The target is a DUF3343 domain-containing protein from Clostridium.

Target sequence: MNYIALFFTHSGAIKYNRFLRGKDIKTETSPIPRKLSSSCGIGVRFYMNENIDEILSEDLEKIYEIKEEDYNLVYQCE

Starting antibody Fv, numbered sequentially along each chain: VH: QVQLVQSGAEVKKPGASVKVSCKASGYTFTSYSMHWVRQAPGQGLEWMGYIFPRNGSTKYNEKFRGKATMTSDTSASTAYMELSSLRSDDTAVYYCARRLSTSPYLGYWGQGTTVTVSS VL: DIVMTQSPSTLSASVGDRVTITCKASQDIYDILAWYQQKPGKAPKLLISDATTLQSGVPSRFSGSGSGTEFTLTISSLQPDDFATYFCQQVFDTPYTFGQGTKLEIK

Predicted structure:
């Protein structure tokens, strides 16, 4: 499944990208899609088949699952 | 209002253990990691580690691996830090702290718990 | 571990003085650095986030600058309330290390 993570700050994006790469998860940083909004305009895209609970961290604002042209919210920091 | 209220001061003998609590209120406990910071008398601040209550994951400063054990009870909105095999150089004030809502910096602090280890 | 080296260890100054405290990181931490103020018997108080962002309620005489490996905290006109110990902290990579602190004494 393909995901995009969103962040409150640019520093969160930097830290989370390093976190995923440290787990051997390939990542790509990109501007967030126009359908989505976040405090930081940079997202981190990644692919994984496993339960995302193991890659949740304090640096995240939201994670969406990417389905074709749609986005399903799967995690949100409250 | 975010509040972190810690358990009271402890006096222990060498070899004992102590469990410090940090009760959180005013926010969703599982959404933010709880950090622990130590300050020995007259000394600076040392980051000990954190626990992320949503999934129970922890990260320790290697200096405290095997000394400190961080846990949480989500039903009580309470984080714990247990120190084992206490020595006199474990005498310190121990703080719990939570990051700001939108950035990783420690904006909310408990009042501190003094642990004194004496023979 | 990323080592944070703070200087000076103790600084004496008069009310109205401009003071500068420096913090050096042993590696590039971008701007992922905080400054804290701590008064005796109290928990630390966050002053500056992301090296330069002043926290709400912190007087505008406080400012932060720097990126990469060198950072400064400046108090433009020292007030009696500024007597405290100041710490930098990097939150780039675990362990999230603090500088050893700077005790600011008012003459």
């Amino acid at each position: 499944m393909n995901y995009i993570a969103l962040f409150f700050t640019h520093s969160g994006a930097i830290k989370y990208n390093r976190f995923l790469r440290g787990k051997d998860i390939k990542t790509e940083t990109s501007p967030i899609p126009r359908k989505l909004s976040s405090s930081c305009g940079i997202g981190v895209r990644f692919y994984m088949n496993e339960n995302i609970d193991e890659i949740l961290s304090e640096d995240l604002e939201k994670i969406y699952e990417i389905k074709e042209e749609d986005y399903n919210l799967v995690y949100q920091c409250e | 209002q975010v509040q972190l209220v810690q358990s009271g001061a402890e006096v222990k003998k060498p070899g004992a253990s102590v469990k410090v609590s940090c009760k959180a209120s005013g926010y969703t406990f599982t959404s933010y990691s709880m950090h622990w910071v130590r300050q020995a008398p007259g000394q600076g601040l040392e980051w000990m580690g954190y626990i992320f209550p949503r999934n129970g994951s922890t990260k320790y400063n290697e200096k405290f691996r095997g000394k400190a054990t961080m846990t949480s009870d989500t039903s009580a909105s309470t984080a714990y830090m247990e120190l084992s095999s206490l020595r006199s150089d474990d005498t310190a004030v121990y703080y719990c702290a939570r990051r700001l809502s939108t950035s990783p910096y420690l904006g909310y602090w408990g009042q501190g718990t003094t642990v004194t280890v004496s023979s | 571990d990323i080592v944070m080296t703070q200087s000076p260890s103790t600084l004496s100054a008069s009310v109205g003085d401009r003071v500068t405290i420096t913090c050096k990181a042993s590696q590039d931490i971008y701007d992922i650095l905080a400054w804290y103020q701590q008064k005796p018997g109290k928990a630390p108080k966050l002053l500056i986030s992301d090296a330069t962002t002043l926290q709400s309620g912190v007087p505008s005489r406080f400012s932060g600058s720097g990126s990469g490996t060198e950072f400064t905290l400046t108090i433009s006109s020292l007030q009696p309330d500024d007597f405290a110990t100041y710490f930098c902290q990097q939150v780039f990579d675990t362990p999230y290390t603090f500088g050893q602190g700077t005790k600011l004494e008012i003459k």

All structures and binding outcomes described here are computational predictions, and none has been measured.

The first variant, VH S33R, replaces a small CDR-H1 serine whose contacts are unknown, because the starting design cannot be placed reliably on the target. Predicted affinity is lower. The placement remains uncertain with arginine, so no particular contact can be blamed, and the starting sequence stays as the working design.

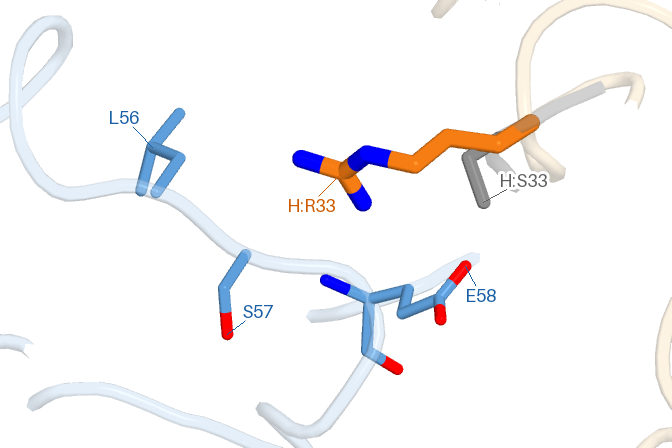
VH S33R is shown with target Leu56, Ser57 and Glu58, with the old side chain in gray, the new one in orange and target residues in blue. Each close-up shows one of several predicted models, with close polar atoms joined by dashes; the description keeps to bonds found in a majority of the models.

VL D93W exchanges an acidic CDR-L3 residue, likewise without assignable partners, for a bulky aromatic one. The swap is expected to reduce affinity and is dropped. This complex is also too uncertain to supply a structural reason.

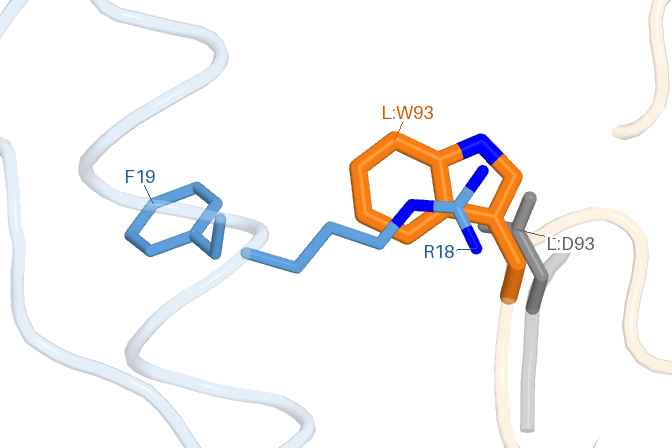
VL D93W is shown with target Arg18 and Phe19.

VH S33A returns to the CDR-H1 serine, its contacts still undefined, and removes only the hydroxyl. The modelled interface improves. The antibody now takes up a well-defined position, in which VH Ala33 rests against target Glu58 and hydrogen-bonds to it through the alanine backbone. A methyl group plausibly fits beside this glutamate more easily than a hydroxyl or a long arginine, despite the latter's complementary charge. The swap enters the working design.

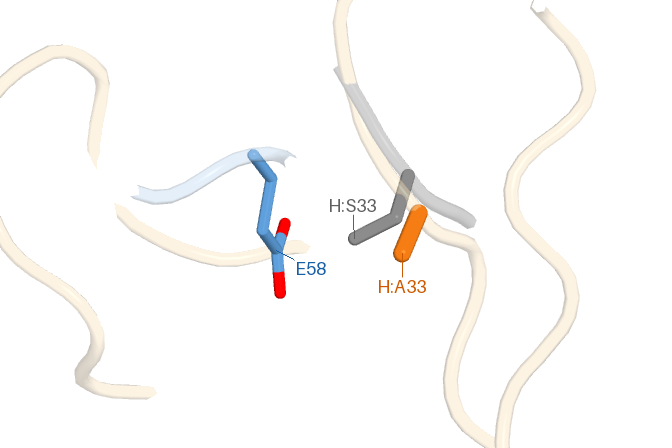
VH S33A is shown beside target Glu58.

In CDR-H3, VH P104M replaces a proline that lies against target Lys15. Predicted binding is stronger, and the swap is kept. The methionine contacts target Gly12 and Asp59 instead, while packing is lost between VH Thr102 and target Phe8 and between VL Phe92 and target Ile14. Its flexible side chain probably fills the space over the helical glycine well enough to outweigh those losses.

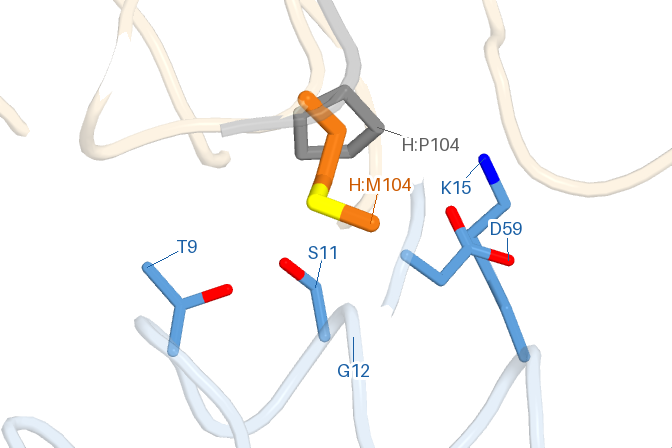
VH P104M is shown among target Thr9, Ser11, Gly12, Lys15 and Asp59.

VH R99I alters a CDR-H3 arginine that packs against target Phe8 and Glu58, forms a salt bridge with that glutamate and hydrogen-bonds to its backbone. Predicted affinity is far lower, and the antibody no longer has a dependable position on the target. Isoleucine offers hydrophobic surface but neither a charge nor a side-chain donor, which likely accounts for the loss. The arginine stays.

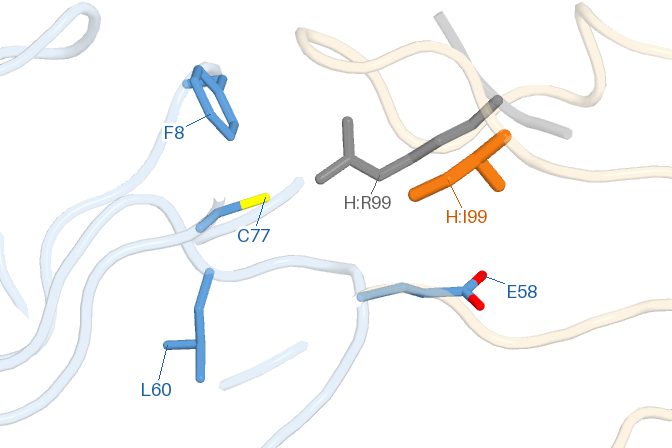
VH R99I is shown with target Phe8, Glu58, Leu60 and Cys77.

VH N55M changes a CDR-H2 asparagine that hydrogen-bonds to the backbone of target Asp53. The swap is predicted to diminish binding sharply and is not retained. No trustworthy arrangement of the complex emerges. Methionine cannot reproduce the hydrogen bonding of an amide, which suggests that this polar link helps to locate CDR-H2 on the target loop.

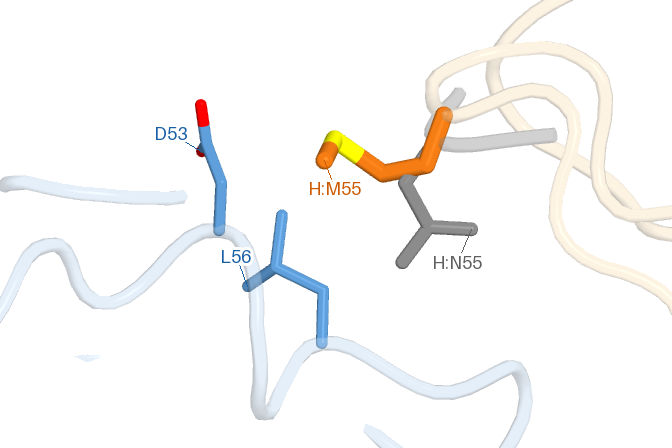
VH N55M is shown with target Asp53 and Leu56.

VH T102G removes the side chain of a CDR-H3 threonine that now only grazes target Phe8 and Thr9. Predicted binding is much weaker, and the binding mode becomes uncertain. Such marginal contacts do not explain so large an effect, although glycine may loosen the loop that carries VH Arg99 and Met104. The working design keeps its threonine.

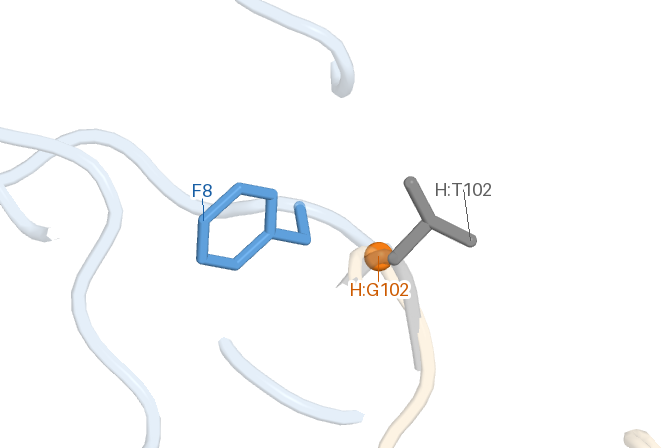
VH T102G is shown with target Phe8.

VH R99D reverses the charge of the arginine that engages target Phe8 and Glu58. This is expected to reduce affinity greatly, and the variant is set aside. Its contacts cannot be assigned with confidence, but aspartate would forfeit the salt bridge and could repel target Glu58.

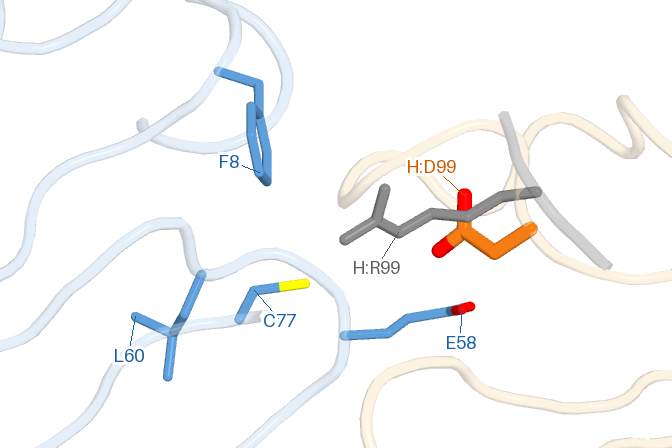
VH R99D is laid onto the earlier design's pose, with target Phe8, Glu58, Leu60 and Cys77.

In CDR-L3, VL V91L lengthens a residue whose backbone hydrogen-bonds to target Lys15. The modelled interface deteriorates, so valine is retained. Leucine makes the same backbone bond, and the contacts therefore leave the difference unexplained. The larger side chain may simply fit less well among neighbouring antibody residues.

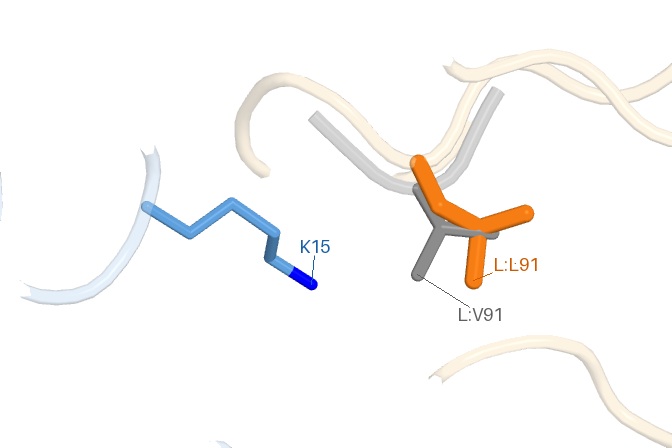
VL V91L is shown with target Lys15.

VH R54Y replaces a CDR-H2 arginine that forms a salt bridge with target Asp53 and leans on target Leu56 and Tyr75. Predicted affinity is higher. Tyrosine gives up the salt bridge but keeps both packing partners. An aromatic ring probably matches this leucine and tyrosine surface better, and a salt bridge can be worth little when water competes for its charges. The swap joins VH S33A+P104M in the working design.

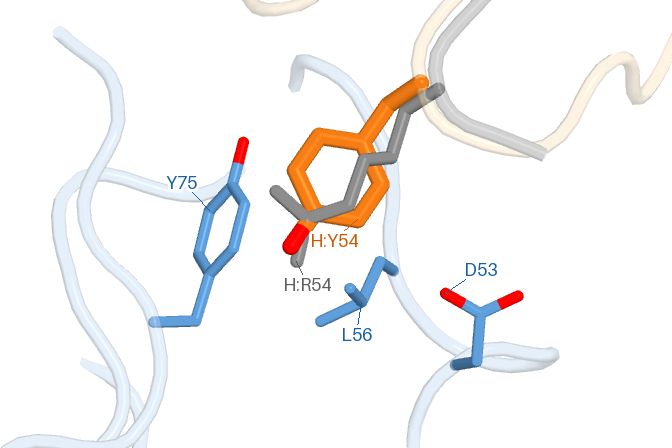
VH R54Y is shown with target Asp53, Leu56 and Tyr75.

VH R99S puts a small polar residue in place of the arginine that contacts target Phe8 and pairs with target Glu58. Predicted binding is far weaker, with no reliable placement of the antibody, and arginine again stays. Hydrophobic, acidic and small polar replacements all fare badly, implying that the site calls for arginine's combination of reach, positive charge and hydrogen bonding.

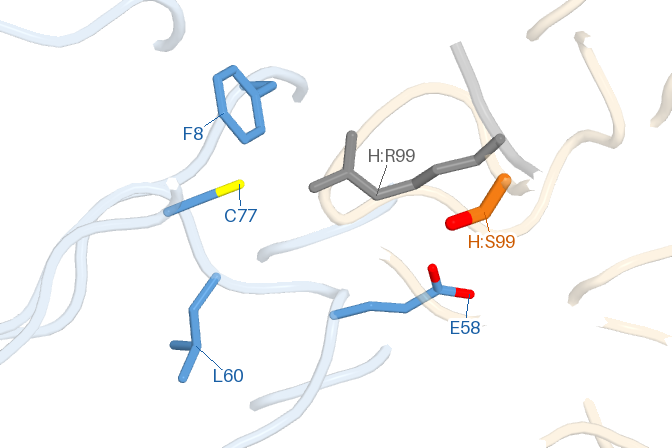
VH R99S is superimposed on the earlier design's pose, with target Phe8, Glu58, Leu60 and Cys77.

VH S101F enlarges a CDR-H3 serine that makes only glancing contact with target Phe8. Predicted affinity is essentially unchanged. Phenylalanine scarcely reaches that residue either, so its ring apparently finds no useful surface to cover. The swap is not carried forward.

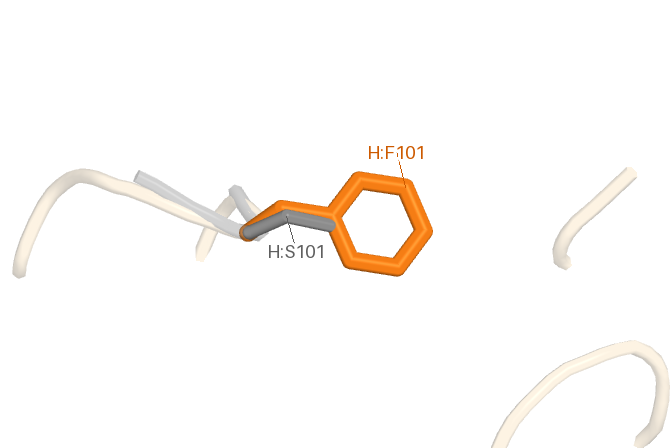
VH S101F is shown with no target residue close enough to be drawn.

In CDR-L1, VL Y30I replaces a tyrosine that just brushes target Ile14. The swap is predicted to boost binding and is added to the working design. Isoleucine sits firmly against target Ile14, and elsewhere VL Tyr96 gains a hydrogen bond to target Lys15. The compact aliphatic side chain may let VL settle more closely onto the target helix.

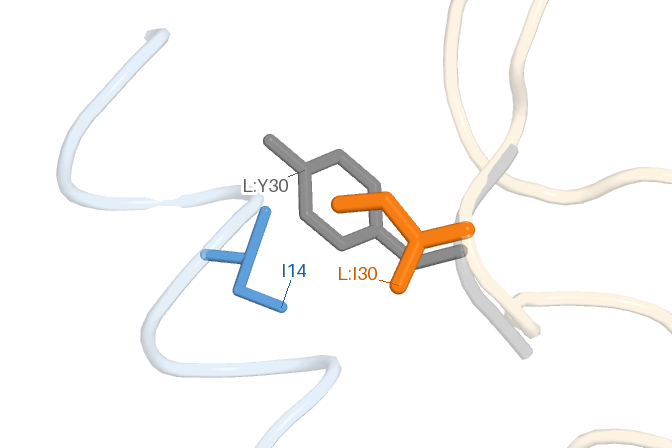
VL Y30I is shown beside target Ile14.

VL D50T alters a CDR-L2 aspartate that lies against target His10 and hydrogen-bonds to target Ser11. The modelled interface deteriorates markedly, and aspartate is kept. Threonine retains only a faint contact with target Ser11. Although VH Met104 gains packing against that serine, VH Arg99 loses its packing with target Phe8, as does VL Ile32 with target Ile14 and Lys15. The carboxylate thus seems to hold the helix in a position that supports contacts from both chains.

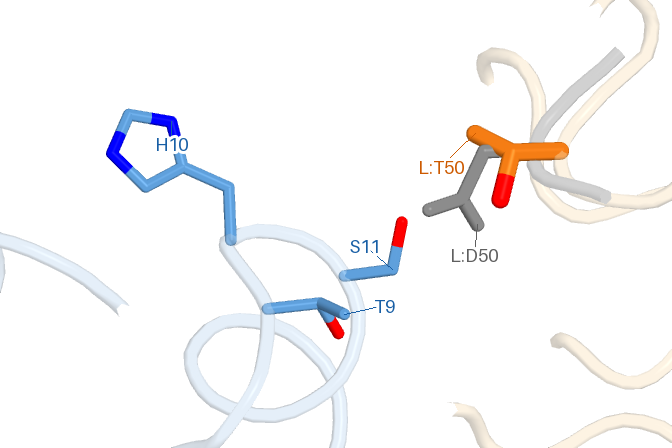
VL D50T is shown with target Thr9, His10 and Ser11.

VH A33S restores the original hydroxyl where alanine touches target Glu58 and hydrogen-bonds to it through the antibody backbone. Predicted affinity is much lower, so alanine remains. Serine preserves both interactions, and the contacts alone do not explain the drop. One possibility is that the hydroxyl is costly to bury here, which would agree with the earlier gain from removing it.

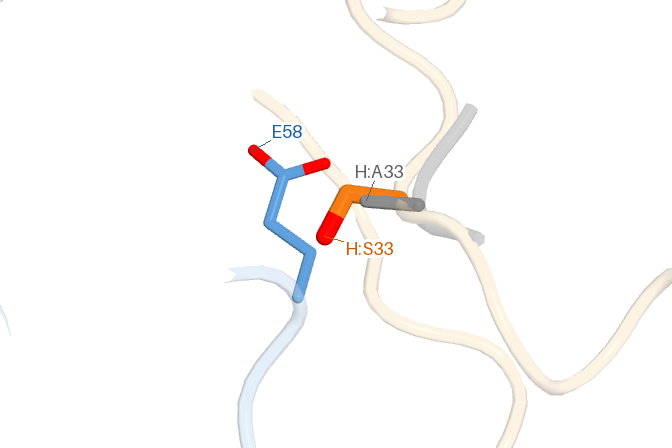
VH A33S is shown beside target Glu58.

The best design overall combines VH S33A+R54Y+P104M with VL Y30I. Its interface is modelled with confidence, and its predicted binding is far stronger than that of the starting antibody.

Final sequence: VH: QVQLVQSGAEVKKPGASVKVSCKASGYTFTSYAMHWVRQAPGQGLEWMGYIFPYNGSTKYNEKFRGKATMTSDTSASTAYMELSSLRSDDTAVYYCARRLSTSMYLGYWGQGTTVTVSS VL: DIVMTQSPSTLSASVGDRVTITCKASQDIIDILAWYQQKPGKAPKLLISDATTLQSGVPSRFSGSGSGTEFTLTISSLQPDDFATYFCQQVFDTPYTFGQGTKLEIK

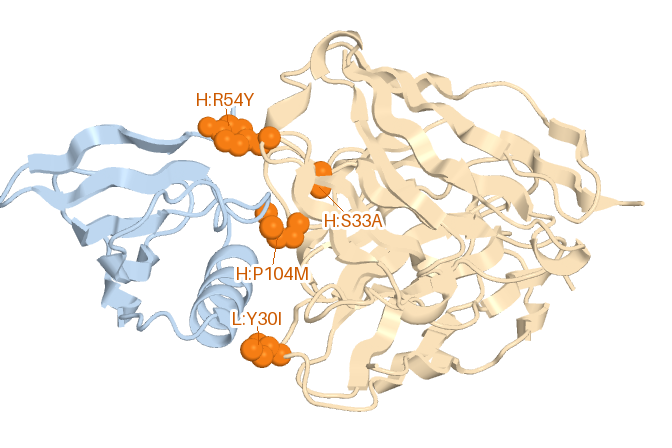
The whole final complex is shown with the target in pale blue, the antibody in pale orange and the side chains that differ from the start as orange spheres.

The predictions favor a binder that grips both the target loop around Glu58 and the helix spanning His10 to Arg18. Target Glu58 is best met by a long, positive arginine at VH 99, a hydrogen bond from VH His35 and a small, nonpolar alanine at VH 33. Nearby, aromatic residues at VH 52 and 54 cover target Leu56, and the amide of VH Asn55 bonds to the backbone of target Asp53 and Leu56. A flexible methionine at VH 104 spans loop and helix, while VH Thr28, Ser31 and Tyr32 meet the target's terminal Cys77 and Glu78.

Along the helix, the models favor aliphatic side chains at VL 30 and 32 against target Ile14, with hydrogen bonds to target Lys15 from VL Tyr96 and the backbone of VL Val91. Aspartates suit the polar positions, with VL Asp31 at target His10, VL Asp50 at His10 and Ser11, and VL Asp93 at Arg18, against which VL Phe92 also packs.

The predictions argue against replacing VH Arg99, VH Asn55 or VL Asp50, and against serine or arginine at VH 33, glycine at VH 102, leucine at VL 91 and tryptophan at VL 93. They favor nonpolar side chains that fit the local surface, rather than added bulk alone, with these polar anchors left intact.